# Fitting a helical minibinder to a PITH domain

The surface this binder covers is a short stretch of strand and several neighboring loops, where hydrophobic side chains lie among acidic ones. It belongs to a PITH domain-containing protein from Plasmodiidae. The binder has 72 residues and meets the target with two helices.

Target sequence: MPISHHEGCGCKHADEVLRGGEFLLRYMDVEKVTALNEQVPGSCKKILKRYDDRLSPANCESDADHELIINIPFTSPCKIVSLFLIGGEEGSYPKKVKIYANREDIDFENVHDFKCVQELDLSEDYHAAVEYPLKVTSLFNVTHLTLYFCENYGAETTKIFYIGLKGVGTNYTRKAVEAVYEASPNLSDHKVKGAASKMNFSFDAF

Starting binder: GLEAEIAFLRMIIARYKALLKRTVKSVKAAKAEGDERAAEVYKKMKRKLIKIIFILNQRLEEVEEELRRQQQ

The two are predicted to dock like this:
Amino acid sequence: MPISHHEGCGCKHADEVLRGGEFLLRYMDVEKVTALNEQVPGSCKKILKRYDDRLSPANCESDADHELIINIPFTSPCKIVSLFLIGGEEGSYPKKVKIYANREDIDFENVHDFKCVQELDLSEDYHAAVEYPLKVTSLFNVTHLTLYFCENYGAETTKIFYIGLKGVGTNYTRKAVEAVYEASPNLSDHKVKGAASKMNFSFDAF
Amino acid sequence: GLEAEIAFLRMIIARYKALLKRTVKSVKAAKAEGDERAAEVYKKMKRKLIKIIFILNQRLEEVEEELRRQQQ
Repeated sequence: MPISHHEGCGCKHADEVLRGGEFLLRYMDVEKVTALNEQVPGSCKKILKRYDDRLSPANCESDADHELIINIPFTSPCKIVSLFLIGGEEGSYPKKVKIYANREDIDFENVHDFKCVQELDLSEDYHAAVEYPLKVTSLFNVTHLTLYFCENYGAETTKIFYIGLKGVGTNYTRKAVEAVYEASPNLSDHKVKGAASKMNFSFDAF
Repeated sequence: GLEAEIAFLRMIIARYKALLKRTVKSVKAAKAEGDERAAEVYKKMKRKLIKIIFILNQRLEEVEEELRRQQQ
């Protein structure tokens, strides 16, 4: 853990947090990230930061009201296991987010017509110390993620400084082939020999 | 040309953002009066304006990118 390690250690060791997968920023197609109701066009791209840079002042603020929809396309399919977030002060922090996967057509007029993958209640965490577990069974093969920030802590607008995602990315061609062969639950990469070894790999080593 | 289209888009976006601002005030006023029917009408208008502004900003970005390519 960087400088804030001691503040975050109450729940887990830094090594255990890092073992929860890799940050997925390198797999995001940041240039194609969009938001509905952002005050400054393109500001949603600036909150997809390296974890070490999460405290930098760039932010995305909503415009007309507190609601914000952020669309995150990935350059290759990802398994997404957890979410980190830093929001604003003075009630601008998002309180609730609804998560949708592999849909590119969600907007404010239709968002309630679709069932979200998961709904999270968010705490006012200004250091991204809280790792929100996600429902991996619905987020196994994600090429497009939509985050609908539907509620905040009382301000007229919602402000977000950082969104972080952890999980497992893919090299498209090689991972697709390996995924087919890994249909067997007994395969593991951590053992001595070859492809048939048992596995800490699927949970710890990507 | 492309420069004229950019100027037009910026003007139209500004007009829609001004209308959106007035619409948000109308939502607040209707809620303060307890007029839930009017508040819902203005909320629906607000949502449509947000979508229109998004589409126009996307088009503006496309035209600005095309202009940059032509100037290379």

All structures here are computer models, and every effect on binding is predicted from them rather than measured.

At the start, binder helix 1 places Lys17, Leu20 and Val24 along the target loop containing Asp63 and Ala64, while its Lys28 pairs with target Glu156. Helix 2 sets Ile50 and Phe54 against the region around target Leu36, with basic side chains nearby. Each mutant is compared with its parent, the best design up to that point.

## 1. K17R and E33A

What consequence would you predict for target engagement from K17R with E33A? Engagement is probably stronger, and this mutant becomes the parent.

On binder helix 1, Arg17 keeps the salt bridge to target Asp63 but gives up lysine's hydrogen bond to the backbone of Gln39. The pose shifts, and binder Lys46 gains a salt bridge to target Glu67. Binder position 33 has no lasting contact before or after. The added charge pair may explain the gain, though neither substitution is tested alone.

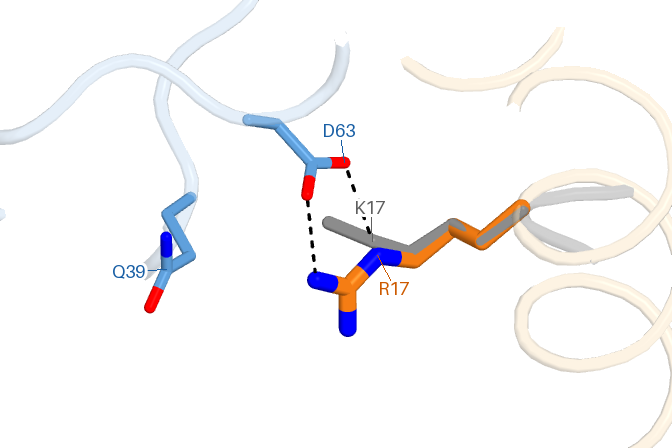
K17R near target Gln39 and Asp63, with the old binder laid onto the new pose, the old side chain gray, the new one orange and target residues blue. The close-ups each come from a single predicted structure, whose polar contacts are dashed; the text goes by what most predictions agree on, which may be fewer bonds.

## 2. Y16D and V24W

Can Y16D with V24W be regarded as beneficial for engagement? No, the pair is predicted to be highly detrimental, and the parent stays.

Both sit on binder helix 1, where Val24 rests against target Ala64 and Tyr16 has no regular partner. The mutant finds no reliable placement. Tryptophan may be too bulky beside the loop, or aspartate may destabilize the helix.

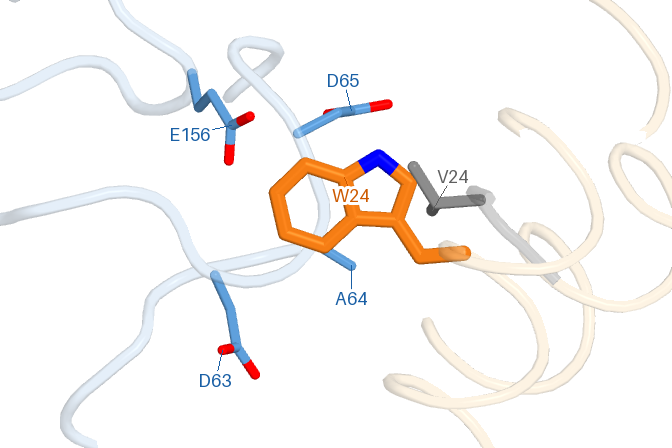
V24W with target Asp63, Ala64, Asp65 and Glu156.

## 3. V24I and I55L

If the parent acquires V24I and I55L, which way does binding move? Downward, most likely, so neither is kept.

Binder Ile24 retains valine's contact with target Ala64 and also reaches Asp65. On helix 2, Leu55 grazes target Met199, where isoleucine has no steady contact. These additions do not explain the loss, but they show that touching more of the target need not improve a design.

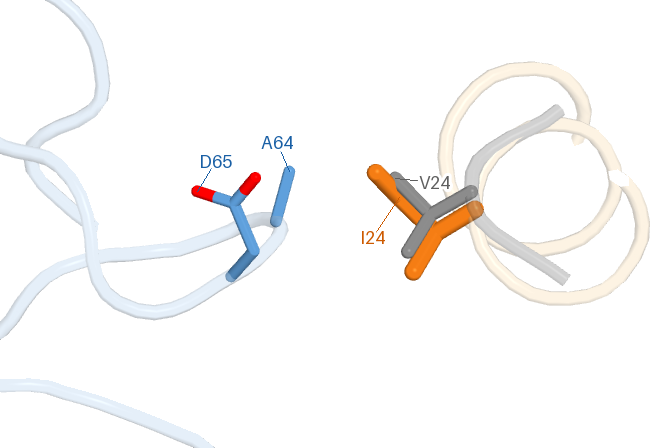
V24I beside target Ala64 and Asp65.

## 4. I12L

Would the I12L mutant bind less well than the parent? No, it is predicted to bind about as well, and the parent is retained.

Neither side chain at this helix 1 position keeps in contact with the target, so exchanging one hydrophobic isomer for another plausibly changes little.

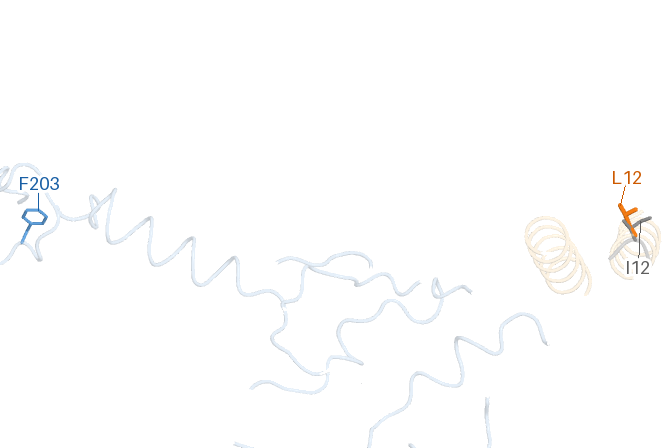
I12L with target Phe203.

## 5. K51M and N57E

What would you expect K51M with N57E to do to engagement? It probably becomes much weaker, and both substitutions are dropped.

On binder helix 2, Lys51 forms a salt bridge with target Asp107. Methionine lies against target Leu36 and Asp107 but has no charge to offer. Binder Glu57 meets target Pro41 as asparagine does, and the pose shifts. Removing a positive charge and adding a negative one could both be costly on this acidic surface.

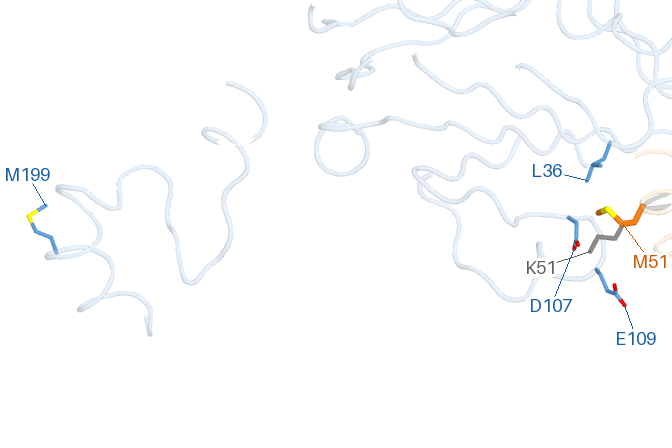
K51M among target Leu36, Asp107, Glu109 and Met199.

## 6. K48R and F54H

Do K48R and F54H together benefit engagement? No, the models find them detrimental, and the parent stands.

On binder helix 2, residue 48 only brushes target Glu109, whether lysine or arginine. Phe54 covers the target strand at Thr34, Ala35 and Leu36. Histidine still contacts Thr34 and Leu36 and makes a hydrogen bond to the Ala35 backbone. That bond may not repay the loss of a larger, nonpolar ring, although K48R could also contribute.

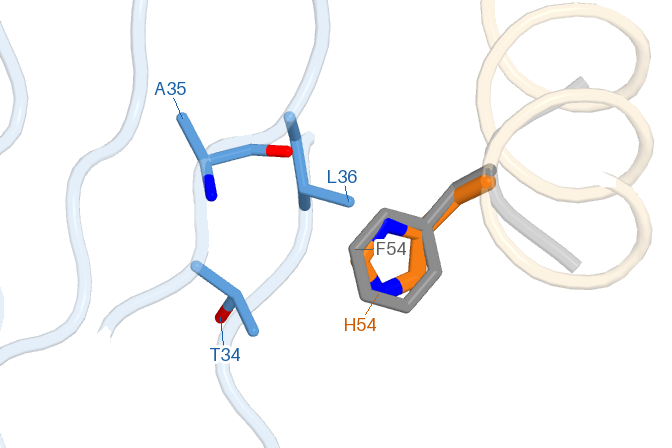
F54H against target Thr34, Ala35 and Leu36.

## 7. I55F and N57M

Suppose the parent takes on I55F and N57M: where does binding go? The prediction is downward, so the pair is set aside.

Both lie on binder helix 2. Position 55 remains without a steady partner, and Met57 preserves the contact with target Pro41. Elsewhere, binder Arg17 gains a hydrogen bond to the backbone of target Gln39, and binder Glu61 a salt bridge to target Lys45. The contacts leave this decline unexplained.

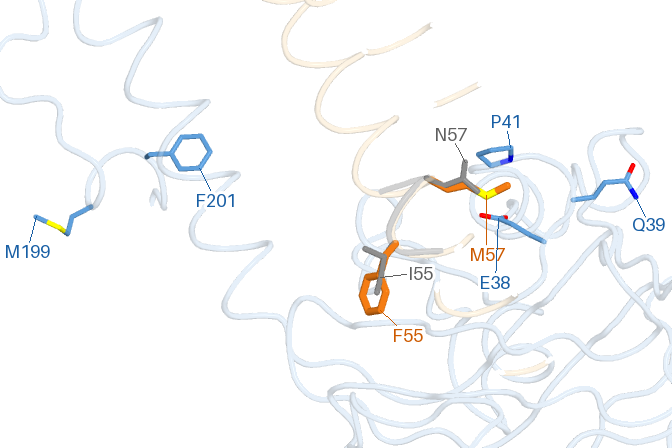
N57M and I55F with target Glu38, Gln39, Pro41, Met199 and Phe201.

## 8. V41A

Would V41A leave the binder holding its target less well? No, modelled binding is about the same, and the parent is unchanged.

The pose shifts, but neither valine nor alanine at this helix 2 position has a consistent target contact to gain or lose.

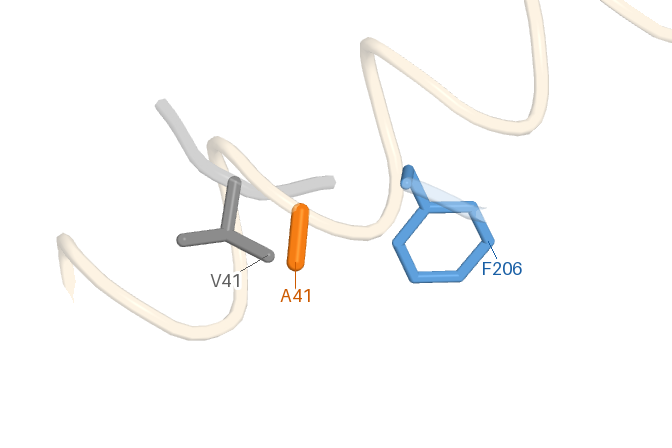
V41A with target Phe206.

## 9. R17K and I50A

What follows for engagement from R17K with I50A? It is probably far weaker, and the mutant is discarded.

In the parent, Arg17 pairs with target Asp63, and Ile50 on helix 2 nestles among target Leu36, Asn37 and Phe108. The mutant has no trustworthy pose. Since the starting binder docks with Lys17, suspicion falls mainly on alanine, which may be too small to fill this largely hydrophobic patch.

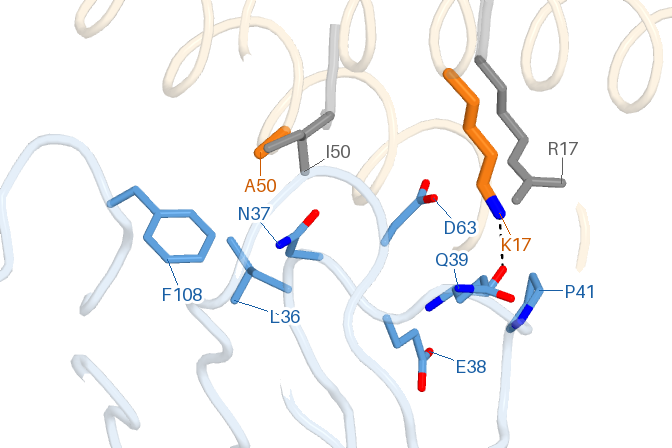
R17K and I50A with target residues including Leu36, Asn37, Asp63 and Phe108.

## 10. R47M and I50T

Can R47M with I50T be counted as helpful? No, the computed effect is severely detrimental, and neither is carried forward.

The parent's Arg47 lies along target Phe108 and Glu109, one helical turn from binder Ile50. With both replaced, no dependable bound arrangement emerges. Threonine is smaller and more polar than isoleucine, while methionine removes a positive charge near an acidic loop. Either could be responsible.

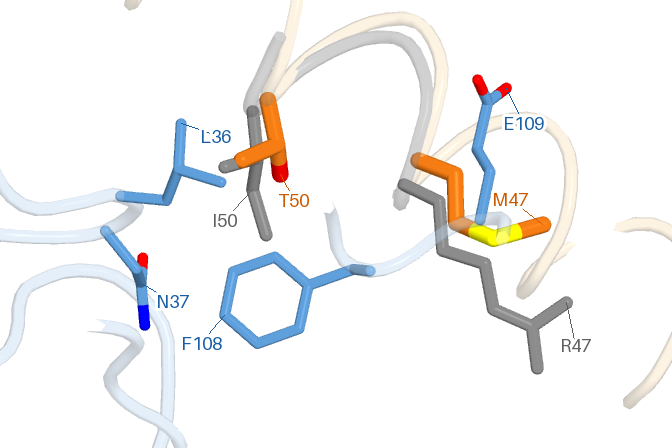
I50T and R47M, laid onto the earlier design's pose, with target Leu36, Asn37, Phe108 and Glu109.

## 11. L20N

If the parent acquires L20N, in which direction does binding move? Upward, the models predict, and this mutant becomes the parent.

On binder helix 1, Asn20 touches target Ala64 just as leucine does, and binder Val24 gains contact with target Asp65. A smaller, polar side chain may let the helix settle more comfortably against this acidic loop.

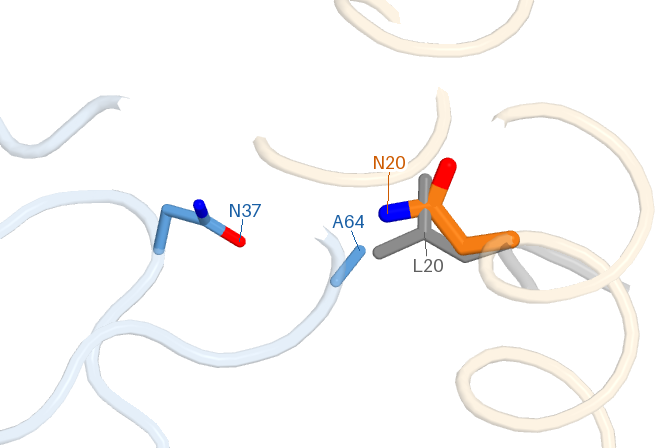
L20N near target Asn37 and Ala64.

## 12. R17A

Would the R17A mutant bind less well than its parent? Yes, weaker binding is predicted, so Arg17 stays.

Alanine cannot form the salt bridge to target Asp63 and hardly reaches it. Binder Asn20 also loses its contact with target Ala64. This single substitution suggests that the long, basic side chain helps hold helix 1 against the loop.

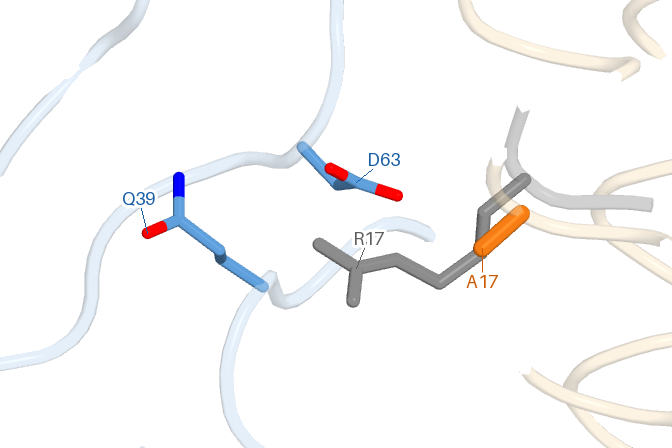
R17A with target Gln39 and Asp63.

## 13. R15M and V41A

How would you expect engagement to respond to R15M with V41A? It is predicted to strengthen, and both substitutions pass into the new parent.

Neither binder position, 15 on helix 1 or 41 on helix 2, has a steady target contact before or after, so the contacts offer no explanation. V41A alone makes little difference in an earlier parent. That hints at a role for Met15 without excluding a joint effect.

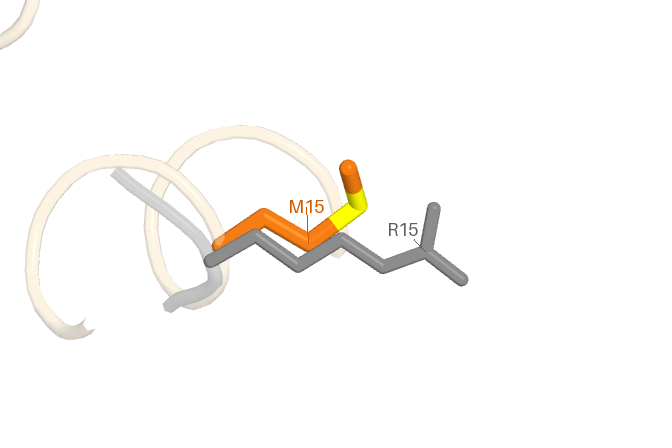
R15M, with no target residue close enough to be drawn.

## 14. K46Y and R47M

Is K46Y with R47M beneficial for engagement? No, it is predicted to be strongly detrimental, and the parent is kept.

On binder helix 2, Lys46 bridges to target Asp65 and Glu67. Tyrosine instead contacts target Asn37, Asp63 and Ala64, with a hydrogen bond to Asp63. Binder Met47 keeps arginine's contact with target Phe108 but trades Glu109 for Leu36. The pose shifts, separating binder Lys28 from target Glu156 and binder Phe54 from target Ala35. The new packing seems a poor replacement for two positive charges, though their shares cannot be separated.

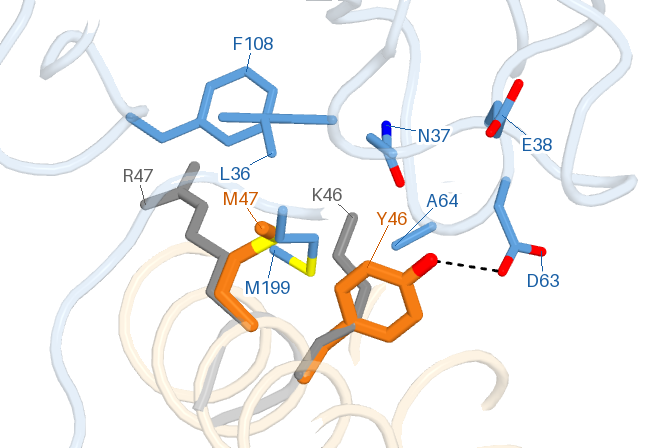
K46Y and R47M near target Leu36, Asn37, Asp63, Ala64 and Phe108, with the old binder laid onto the new pose.

## 15. I50E

Imagine the parent with I50E: which way does binding go? Sharply downward, by prediction, so Ile50 remains.

Of isoleucine's target partners, glutamate keeps Asn37 and loses Leu36 and Phe108, and the binder adopts a different pose. Burying a charge against these hydrophobic residues is probably costly. Together with the alanine and threonine mutants, this points to a need for nonpolar bulk here.

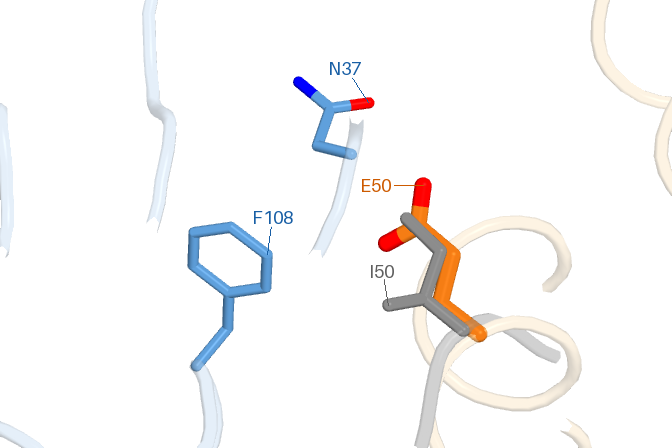
I50E with target Asn37 and Phe108, the old binder laid onto the new pose.

## 16. N20I

Would the N20I mutant bind less well than the parent? Yes, far less well in the models, and Asn20 is retained.

In this parent, Asn20 only skims target Ala64. Isoleucine sits more firmly against it, but binder Val24 loses contact with target Asp65. Leucine is tolerated here in earlier parents, so hydrophobicity alone is an unlikely cause. Isoleucine branches close to the backbone and may alter how the helix meets the loop.

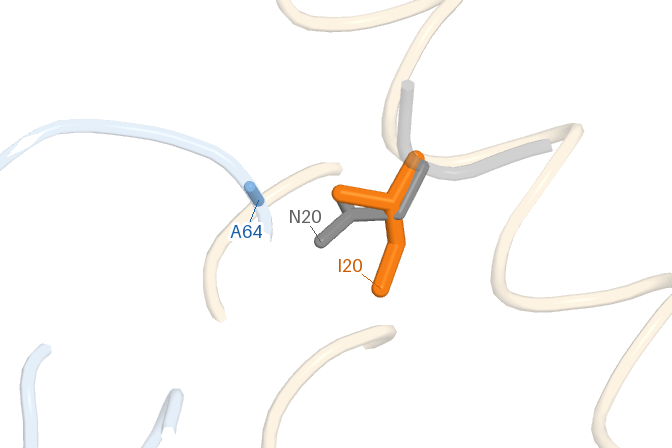
N20I beside target Ala64.

## What this target wants from a binder

The best design overall is mutant 13, which carries R15M, K17R, L20N, E33A and V41A. It ranks far above the start in predicted binding, and its interface is modelled with confidence.

Final binder: GLEAEIAFLRMIIAMYRALNKRTVKSVKAAKAAGDERAAEAYKKMKRKLIKIIFILNQRLEEVEEELRRQQQ

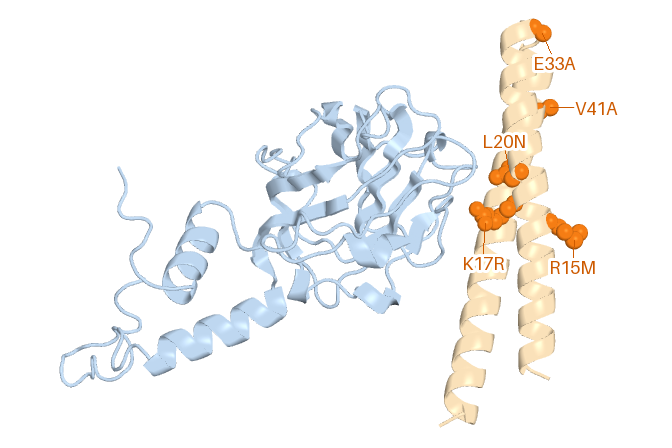
The whole final complex, with the target pale blue, the binder pale orange and side chains that differ from the start as orange spheres.

The predictions favor a hydrophobic center on binder helix 2: Ile50 against target Leu36, Asn37 and Phe108, and Phe54 across the target strand from Thr34 to Leu36. Beside them, binder Asn57 rests on target Pro41.

Around that center, they favor basic side chains facing the acidic loops. Binder Arg17 pairs with target Asp63, Lys28 with Glu156, Lys46 with Asp65 and Glu67, and Lys51 with Asp107 and Glu109, while binder Arg47 lies along target Phe108 and Glu109. Where helix 1 passes target Ala64 and Asp65, the modestly sized Asn20 and Val24 fare best.

The models disfavor a small, polar or charged residue at binder position 50, isoleucine at 20 and alanine at 17. On the less direct evidence of paired substitutions, they also discourage enlarging Val24, replacing Phe54 with histidine, or trading the positive charges at 46, 47 and 51 for neutral packing.